# Side-chain swaps in a minibinder against a thioesterase domain-containing protein

Target, a thioesterase domain-containing protein from Gammaproteobacteria: MNKLLSTDPIDAVSGTGPEVEAALPPVAFGDSPYARFLGIEQEAVDGALLYRMTFREQHIGNPLIKTFHGGIIASFAEVVAARHLQATGVLDDPSACTSMTFDYLRPAFAGSLRAEPEVVRAGRRFVVVEVNVFLEKSLVSRGRFIYRRPSIGN

Starting minibinder, 89 residues: HSGFKEYLLTRAKVRRDREKDTVTIVLTAKSEDGEVEMPPFTISKSEADSSLLELFKILQKAFEENGFKLSNKSIDSVYNLKKLIKELD

A model of the two together, with the target as the first chain:
């Protein structure tokens, strides 16, 4: 039987190779109760990730002047550092954070915090990320995080 | 209709072609206007294995080419899309 008499639709687009179908639930905040508790949001804009955390009552540090608790700001920055490494492919598993330094530079009044991560070193054994945290245009905190890459056996 | 609503990814169907080293993807997404299924599009395996950001930009472009706006929050679903593709390795 020649090809012109075939009833089977065969073309490169429709193919017959292995295939799978599934739902695509959100992972970043659905699989992390901690990030969800903190209320951390991320969005892709113009090829970059934006990271925000808007003030909630559980974030409160000083109730008289309504500032974020310092530990909450540091946790925000840590989550952002790890997410940025994964999202950019610099480090697929950022579970081995071995060192962090965090500076509290100005009061972080109630509002919407924005975090700007930057990979400042990506070596064979270590990755260093800086995270600048802003309230509007004001730099309120800065963190530095060091991750160990998985061992490659040499 | 492209300027009205942003779509959230809900579902994917993925087909692997090992001879061509490609992946064909059919995305389903929803907005307040309802659910849409995008036409199939094909990318190389290397593009499918790219970073979350790079793959997300490819998906955005596919939506925009069909007159739909993919919500920036849909990047949270790209991780599971990459896992789905990996099941066909």
């Amino acid at each position: 039987m020649n090809k012109l008499l075939s009833t089977d639709p065969i073309d490169a687009v429709s193919g017959t190779g292995p295939e799978v179908e599934a739902a695509l639930p959100p992972v970043a905040f659905g699989d992390s109760p901690y990030a969800r508790f903190l209320g951390i949001e991320q969005e892709a804009v113009d090829g970059a990730l934006l990271y925000r955390m808007t003030f909630r009552e559980q974030h409160i540090g000083n109730p008289l002047i309504k500032t974020f608790h310092g530990g909450i700001i540091a946790s925000f920055a840590e989550v952002v550092a790890a997410r940025h490494l994964q999202a950019t492919g610099v480090l697929d598993d950022p579970s081995a954070c071995t060192s962090m330094t965090f500076d509290y530079l100005r009061p972080a009044f109630a509002g919407s915090l924005r975090a700007e991560p930057e990979v400042v070193r990506a070596g064979r054994r270590f990755v260093v990320v800086e995270v600048n945290v802003f309230l509007e245009k004001s730099l309120v905190s800065r963190g530095r995080f060091i991750y160990r890459r998985p061992s490659i056996g040499n | 209709h492209s300027g009205f609503k942003e779509y959230l990814l809900t579902r994917a169907k993925v087909r692997r072609d090992r001879e061509k080293d490609t992946v064909t993807i059919v995305l389903t997404a929803k907005s307040e206007d309802g659910e849409v299924e995008m036409p199939p599009f094909t990318i190389s395996k290397s593009e499918a294995d790219s970073s979350l950001l790079e793959l997300f930009k490819i998906l955005q472009k596919a939506f925009e080419e069909n007159g739909f706006k993919l919500s920036n929050k849909s990047i949270d679903s790209v991780y599971n899309l990459k896992k789905l593709i990996k099941e066909l390795d």

The binder's first strand pairs edge to edge with the target segment from Pro18 to Leu24. Its third helix covers that segment's hydrophobic side chains and reaches target Pro25–Val27 and Gln42–Ala44, while its second helix meets target Leu49 and Ala87.

All structures and binding changes here are computed predictions rather than experimental observations. Each trial swaps binder residues in the current lead, initially the starting design.

## Trial 1: Val14Ala and Asp76Glu

Val14 pairs with the backbone of target Val20; Asp76 touches target Pro26 and hydrogen-bonds to Val27 and Gln42. Predicted affinity is essentially unchanged, and neither swap is kept. Both positions retain their backbone bonds, which may explain the tolerance, although Glu76 loses the bond to target Gln42.

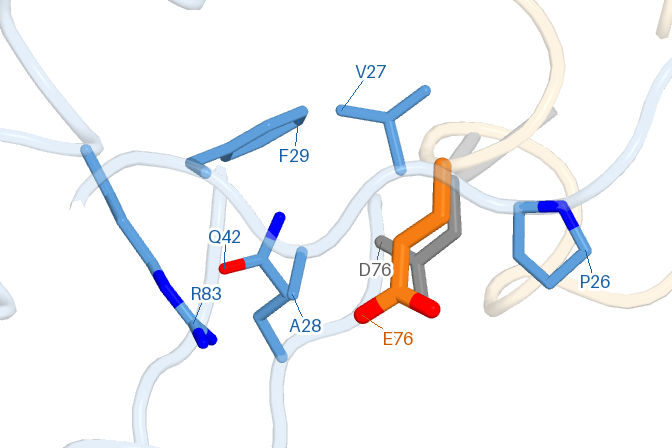
Asp76Glu near target Pro26, Val27 and Gln42, with the old side chain gray, the new one orange and target residues blue. In every panel, a dashed line is a polar contact in that particular model; the text goes by what most predictions agree on, which may be fewer bonds.

## Trial 2: Asn80Leu and Leu84Tyr

In the third helix, Asn80 touches target Leu24 and hydrogen-bonds to the Pro25 backbone, while Leu84 rests on target Val20 and Ala22. Predicted binding is stronger, and this becomes the current lead. Leu80 contacts target Leu24, Pro25 and Val27; Tyr84 covers target Ala22 and Leu24 and hydrogen-bonds to the Ala23 backbone. Fuller coverage of this hydrophobic patch probably helps, though neither swap is tested alone.

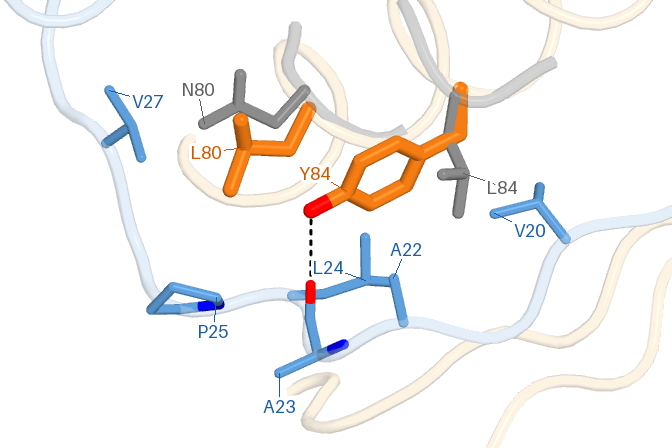
Asn80Leu and Leu84Tyr with target Val20, Ala22–Pro25 and Val27.

## Trial 3: Lys13Ala and Lys73Met

Lys13 lies against target Ile10 and forms salt bridges with Asp11 and Glu21; Lys73 grazes target Glu43. Predicted affinity is far lower, and the swaps are discarded. The variant cannot be placed reliably on the target. Alanine is plausibly too short to replace the contacts of Lys13, but Met73 may contribute.

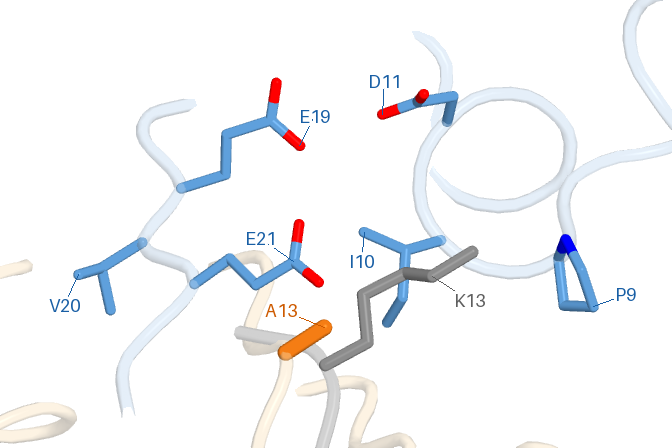
Lys13Ala with target Ile10, Asp11 and Glu21.

## Trial 4: Tyr79His and Leu80Phe

Tyr79 touches target Val27 and Gly30, while Leu80 sits on target Leu24, Pro25 and Val27. The pair underperforms in silico and is dropped. His79 only brushes target Arg83, and Phe80 contacts target Pro25 and Gly30. Binder Asp76 exchanges its contacts with target Pro26 and Val27 for Phe29 and Arg83, suggesting a poorer fit of helix to loop.

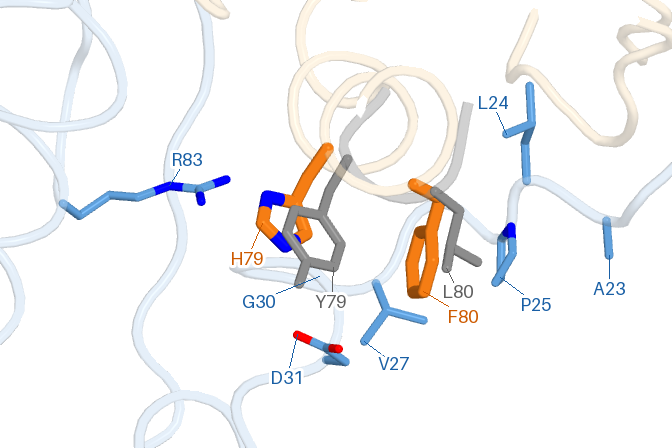
Tyr79His and Leu80Phe near target Leu24, Pro25, Val27, Gly30 and Arg83.

## Trial 5: Leu52Lys and Phe68Leu

Leu52, in the second helix, touches target Ala87 and bonds to its backbone; loop residue Phe68 has no lasting target contact. These swaps are predicted to impair binding, so the current lead stands. Lys52 hydrogen-bonds to target Gln42 but loses the backbone bond, and Leu68 stays off the interface. Binder Asp76 loses its own bond to Gln42, so lysine may be competing for that partner.

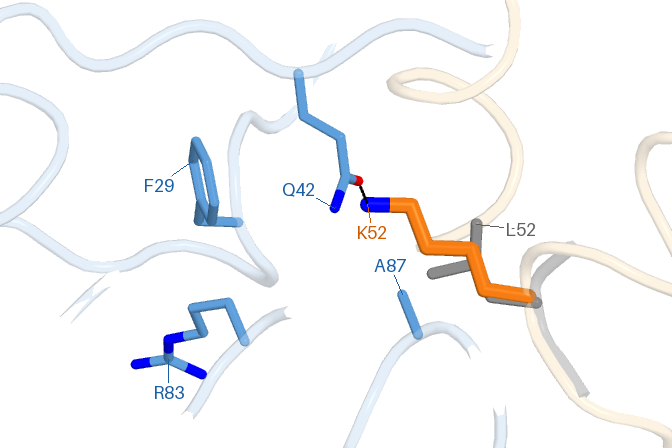
Leu52Lys with target Gln42 and Ala87.

## Trial 6: Thr10Gln and Asn72Lys

Thr10 pairs with the backbone of target Leu24; Asn72, in the third helix, touches and hydrogen-bonds to target Ala44. Predicted binding is much weaker, and neither swap is kept. No dependable bound arrangement emerges, and the contacts do not explain why.

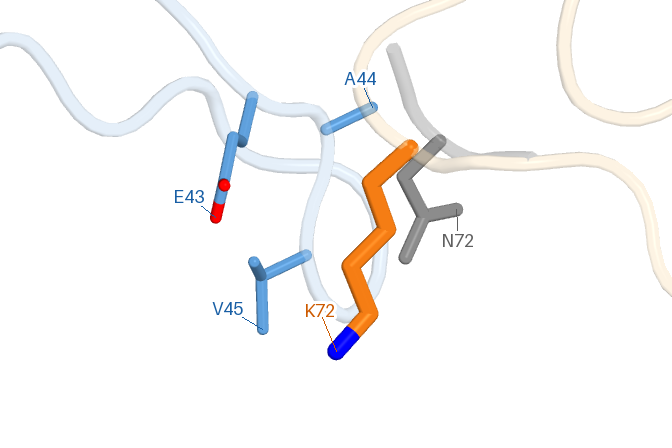
Asn72Lys beside target Glu43, Ala44 and Val45.

## Trial 7: Ala12Glu and Leu88Pro

Ala12 pairs with target Ala22 and touches Leu24; Leu88 covers target Pro18–Val20. The variant is predicted to bind far more weakly and is rejected. Its position on the target is uncertain. Glutamate would bring charge into a hydrophobic patch and proline could distort the third helix's end, so either may be responsible.

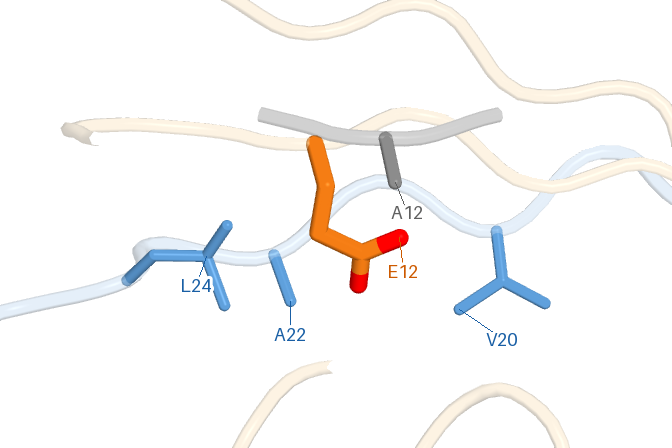
Ala12Glu with target Val20, Ala22 and Leu24.

## Trial 8: Lys13Glu and Asp76Leu

Lys13 forms salt bridges with target Asp11 and Glu21; Asp76 touches target Pro26 and Ala28 and hydrogen-bonds to Val27 and Gln42. Predicted affinity is much lower, leaving the current lead in place. The model finds no convincing complex. Glu13 probably repels its acidic neighbors, and leucine cannot make the side-chain bond to target Gln42.

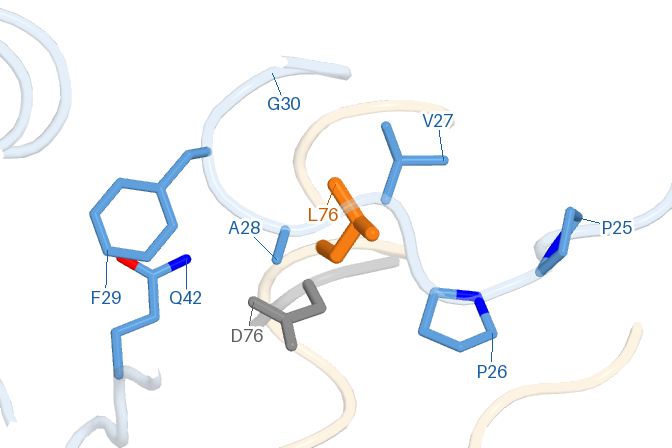
Asp76Leu, superimposed on the current lead's pose, near target Pro25–Gly30 and Gln42.

## Trial 9: Arg16Tyr and Asp33Ile

Arg16 touches target Pro18 and bonds to its backbone; loop residue Asp33 skims target Asn2. Predicted binding is about the same, and the swaps are not retained. Tyr16 preserves both interactions, while Ile33 makes no persistent contact. Position 16 therefore seems not to need a charge.

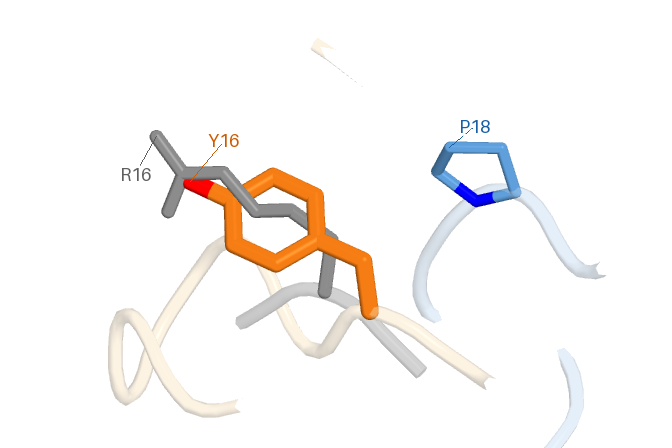
Arg16Tyr beside target Pro18.

## Trial 10: Ala12Leu and Ser51Asn

Ala12 meets target Ala22 and Leu24, and loop residue Ser51 touches target Thr88. Predicted affinity is lower, so both swaps are dropped. Leu12 adds packing against target Ala22 and Asn51 still touches Thr88, but binder Leu53 loses its backbone bond to target Ala87. Either larger side chain may nudge the binder out of position.

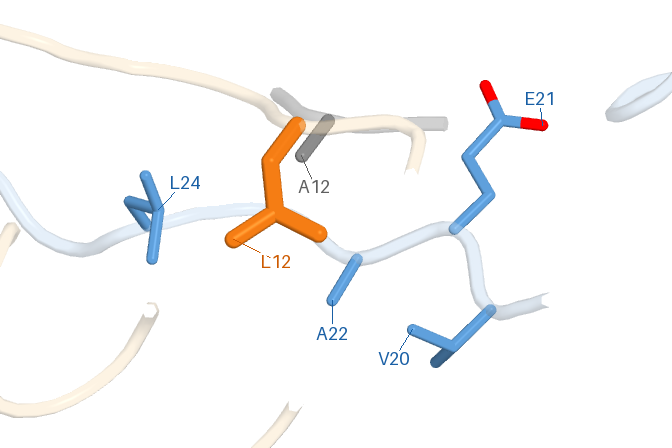
Ala12Leu with target Val20–Ala22 and Leu24.

## Trial 11: Ala12Val and Lys73Arg

Ala12 contacts target Ala22 and Leu24, while Lys73 just reaches target Glu43. The variant underperforms the current lead in silico and is set aside. Val12 keeps alanine's contacts and Arg73 only brushes target Glu41–Glu43, but binder Asp76 loses target Pro26 and Val27. Together with trial 10, this suggests little spare room at position 12.

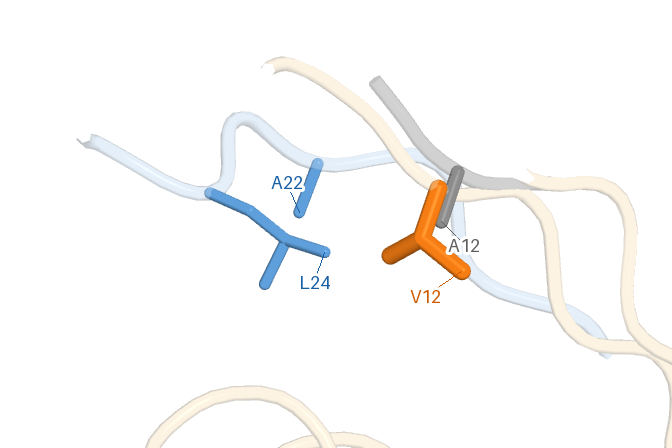
Ala12Val with target Ala22 and Leu24.

## Trial 12: Lys13Tyr and Asn72Arg

Lys13 engages target Ile10, Asp11 and Glu21; Asn72 bonds to target Ala44. The pair is predicted to improve binding and is carried forward. Tyr13 spreads over target Ile10, Val13, Glu19 and Glu21, hydrogen-bonding to Glu19. Arg72 keeps a backbone bond to target Ala44, touches Val45 and forms a salt bridge with Glu43. Broader packing and the new charge pair probably outweigh the lost lysine salt bridges, though their contributions cannot be separated.

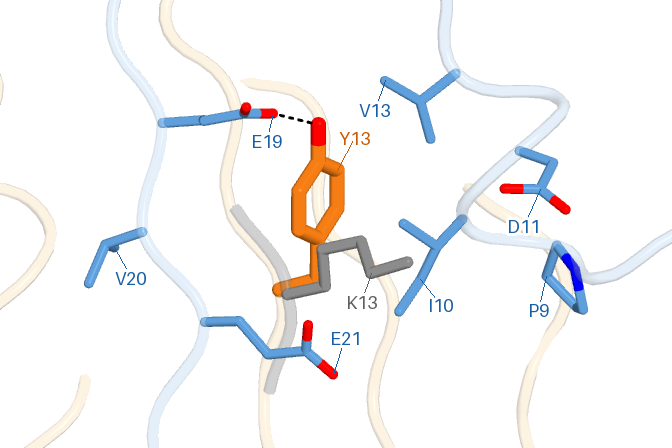
Lys13Tyr with target Ile10, Asp11, Val13, Glu19 and Glu21.

## Trial 13: Ala12Pro and Glu37Trp

Ala12 pairs with target Ala22; Glu37, in the third strand, touches target Pro9 near the like-charged Asp8. Predicted binding is far weaker, and the current lead stays. The bound geometry is unresolved. Proline lacks the backbone NH used in strand pairing, making it the likelier cause, although bulky Trp37 may also interfere.

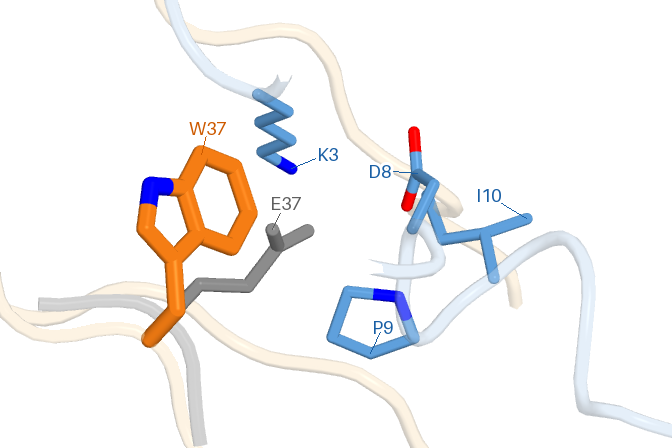
Glu37Trp, superimposed on the current lead's pose, near target Asp8, Pro9 and Ile10.

## Trial 14: Val14Ala and Lys73Glu

Val14 pairs with and rests against target Val20; Lys73 now lies against target Glu43. The swaps are predicted to impair binding greatly and are discarded. Ala14 keeps only the backbone bond, and Glu73 has no stable target contact. Because Val14Ala is tolerated in trial 1, repulsion from target Glu43 is a plausible cause, though valine's packing may matter more in this lead.

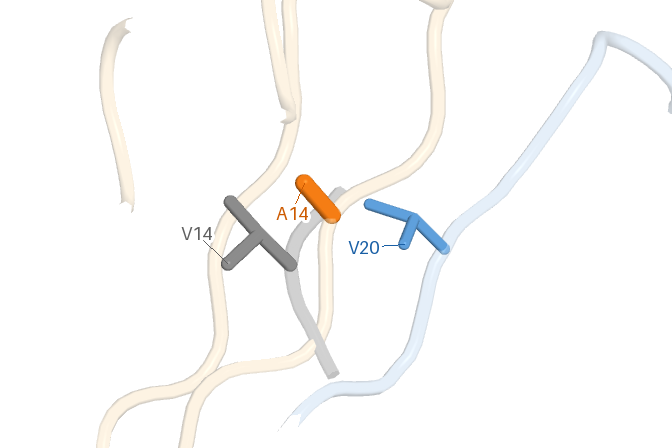
Val14Ala beside target Val20.

## Trial 15: Arg18Tyr and Met38Ile

Loop residue Arg18 touches target Pro18; Met38, in the third strand, grazes target Pro9. Predicted affinity is higher, and both swaps are kept. Tyr18 lies against target Gly17 and Pro18 and makes a backbone hydrogen bond to Thr16, while binder Arg16 gains a backbone bond to target Gly17. Ile38 has no lasting contact, so extended pairing is the likelier explanation, although an indirect effect remains possible.

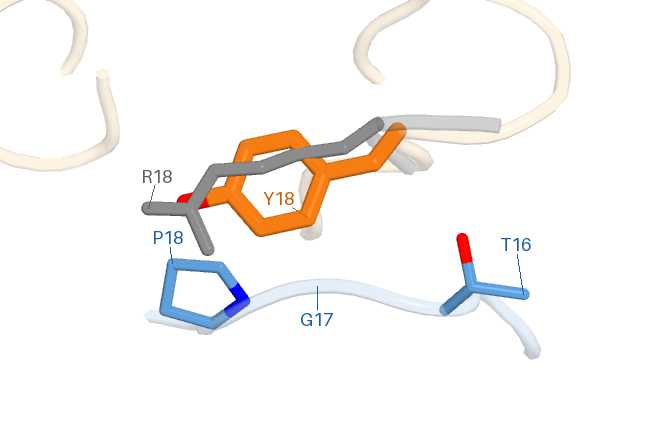
Arg18Tyr with target Thr16, Gly17 and Pro18.

## The final design

The best design comes from trial 15: HSGFKEYLLTRAYVRRDYEKDTVTIVLTAKSEDGEVEIPPFTISKSEADSSLLELFKILQKAFEENGFKLSRKSIDSVYLLKKYIKELD

It carries Lys13Tyr, Arg18Tyr, Met38Ile, Asn72Arg, Asn80Leu and Leu84Tyr. It is predicted to bind far more tightly than the starting design, through a confidently modelled interface.

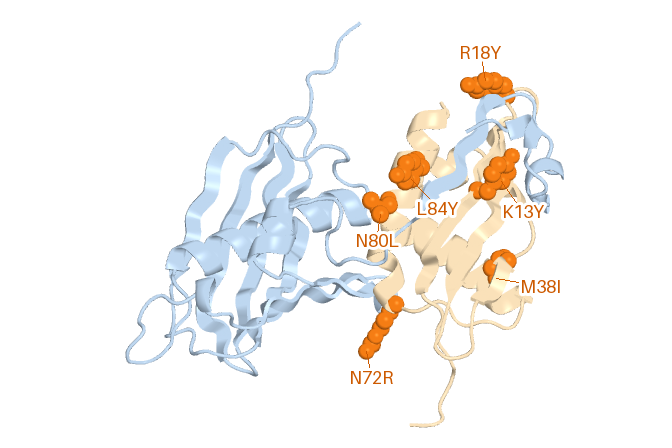
The final complex, with the target pale blue, the binder pale orange and side chains that differ from the start as orange spheres.

## What the target wants from a binder

The predictions favor an intact edge strand, with binder positions 10, 12, 14 and 16 bonded to the target backbone. They prefer small alanine at 12, and tyrosines at 13 and 18, whose rings offer broad packing.

In the binder's third helix, they favor leucine at 80 and tyrosine at 84 over the hydrophobic patch around target Leu24, and arginine at 72 beside target Glu43. Binder Asp76 and Tyr79 supply hydrogen bonds, Leu88 covers target Pro18–Val20, and binder Leu52 and Leu53 hold target Ala87.

Because swaps come in pairs, single-position preferences remain inferences. With that caveat, the predictions disfavor bulk, charge or proline at 12, alanine at 13, histidine at 79 with phenylalanine at 80, lysine at 52, proline at 88, and glutamate at 13 or 73, where the target is already acidic.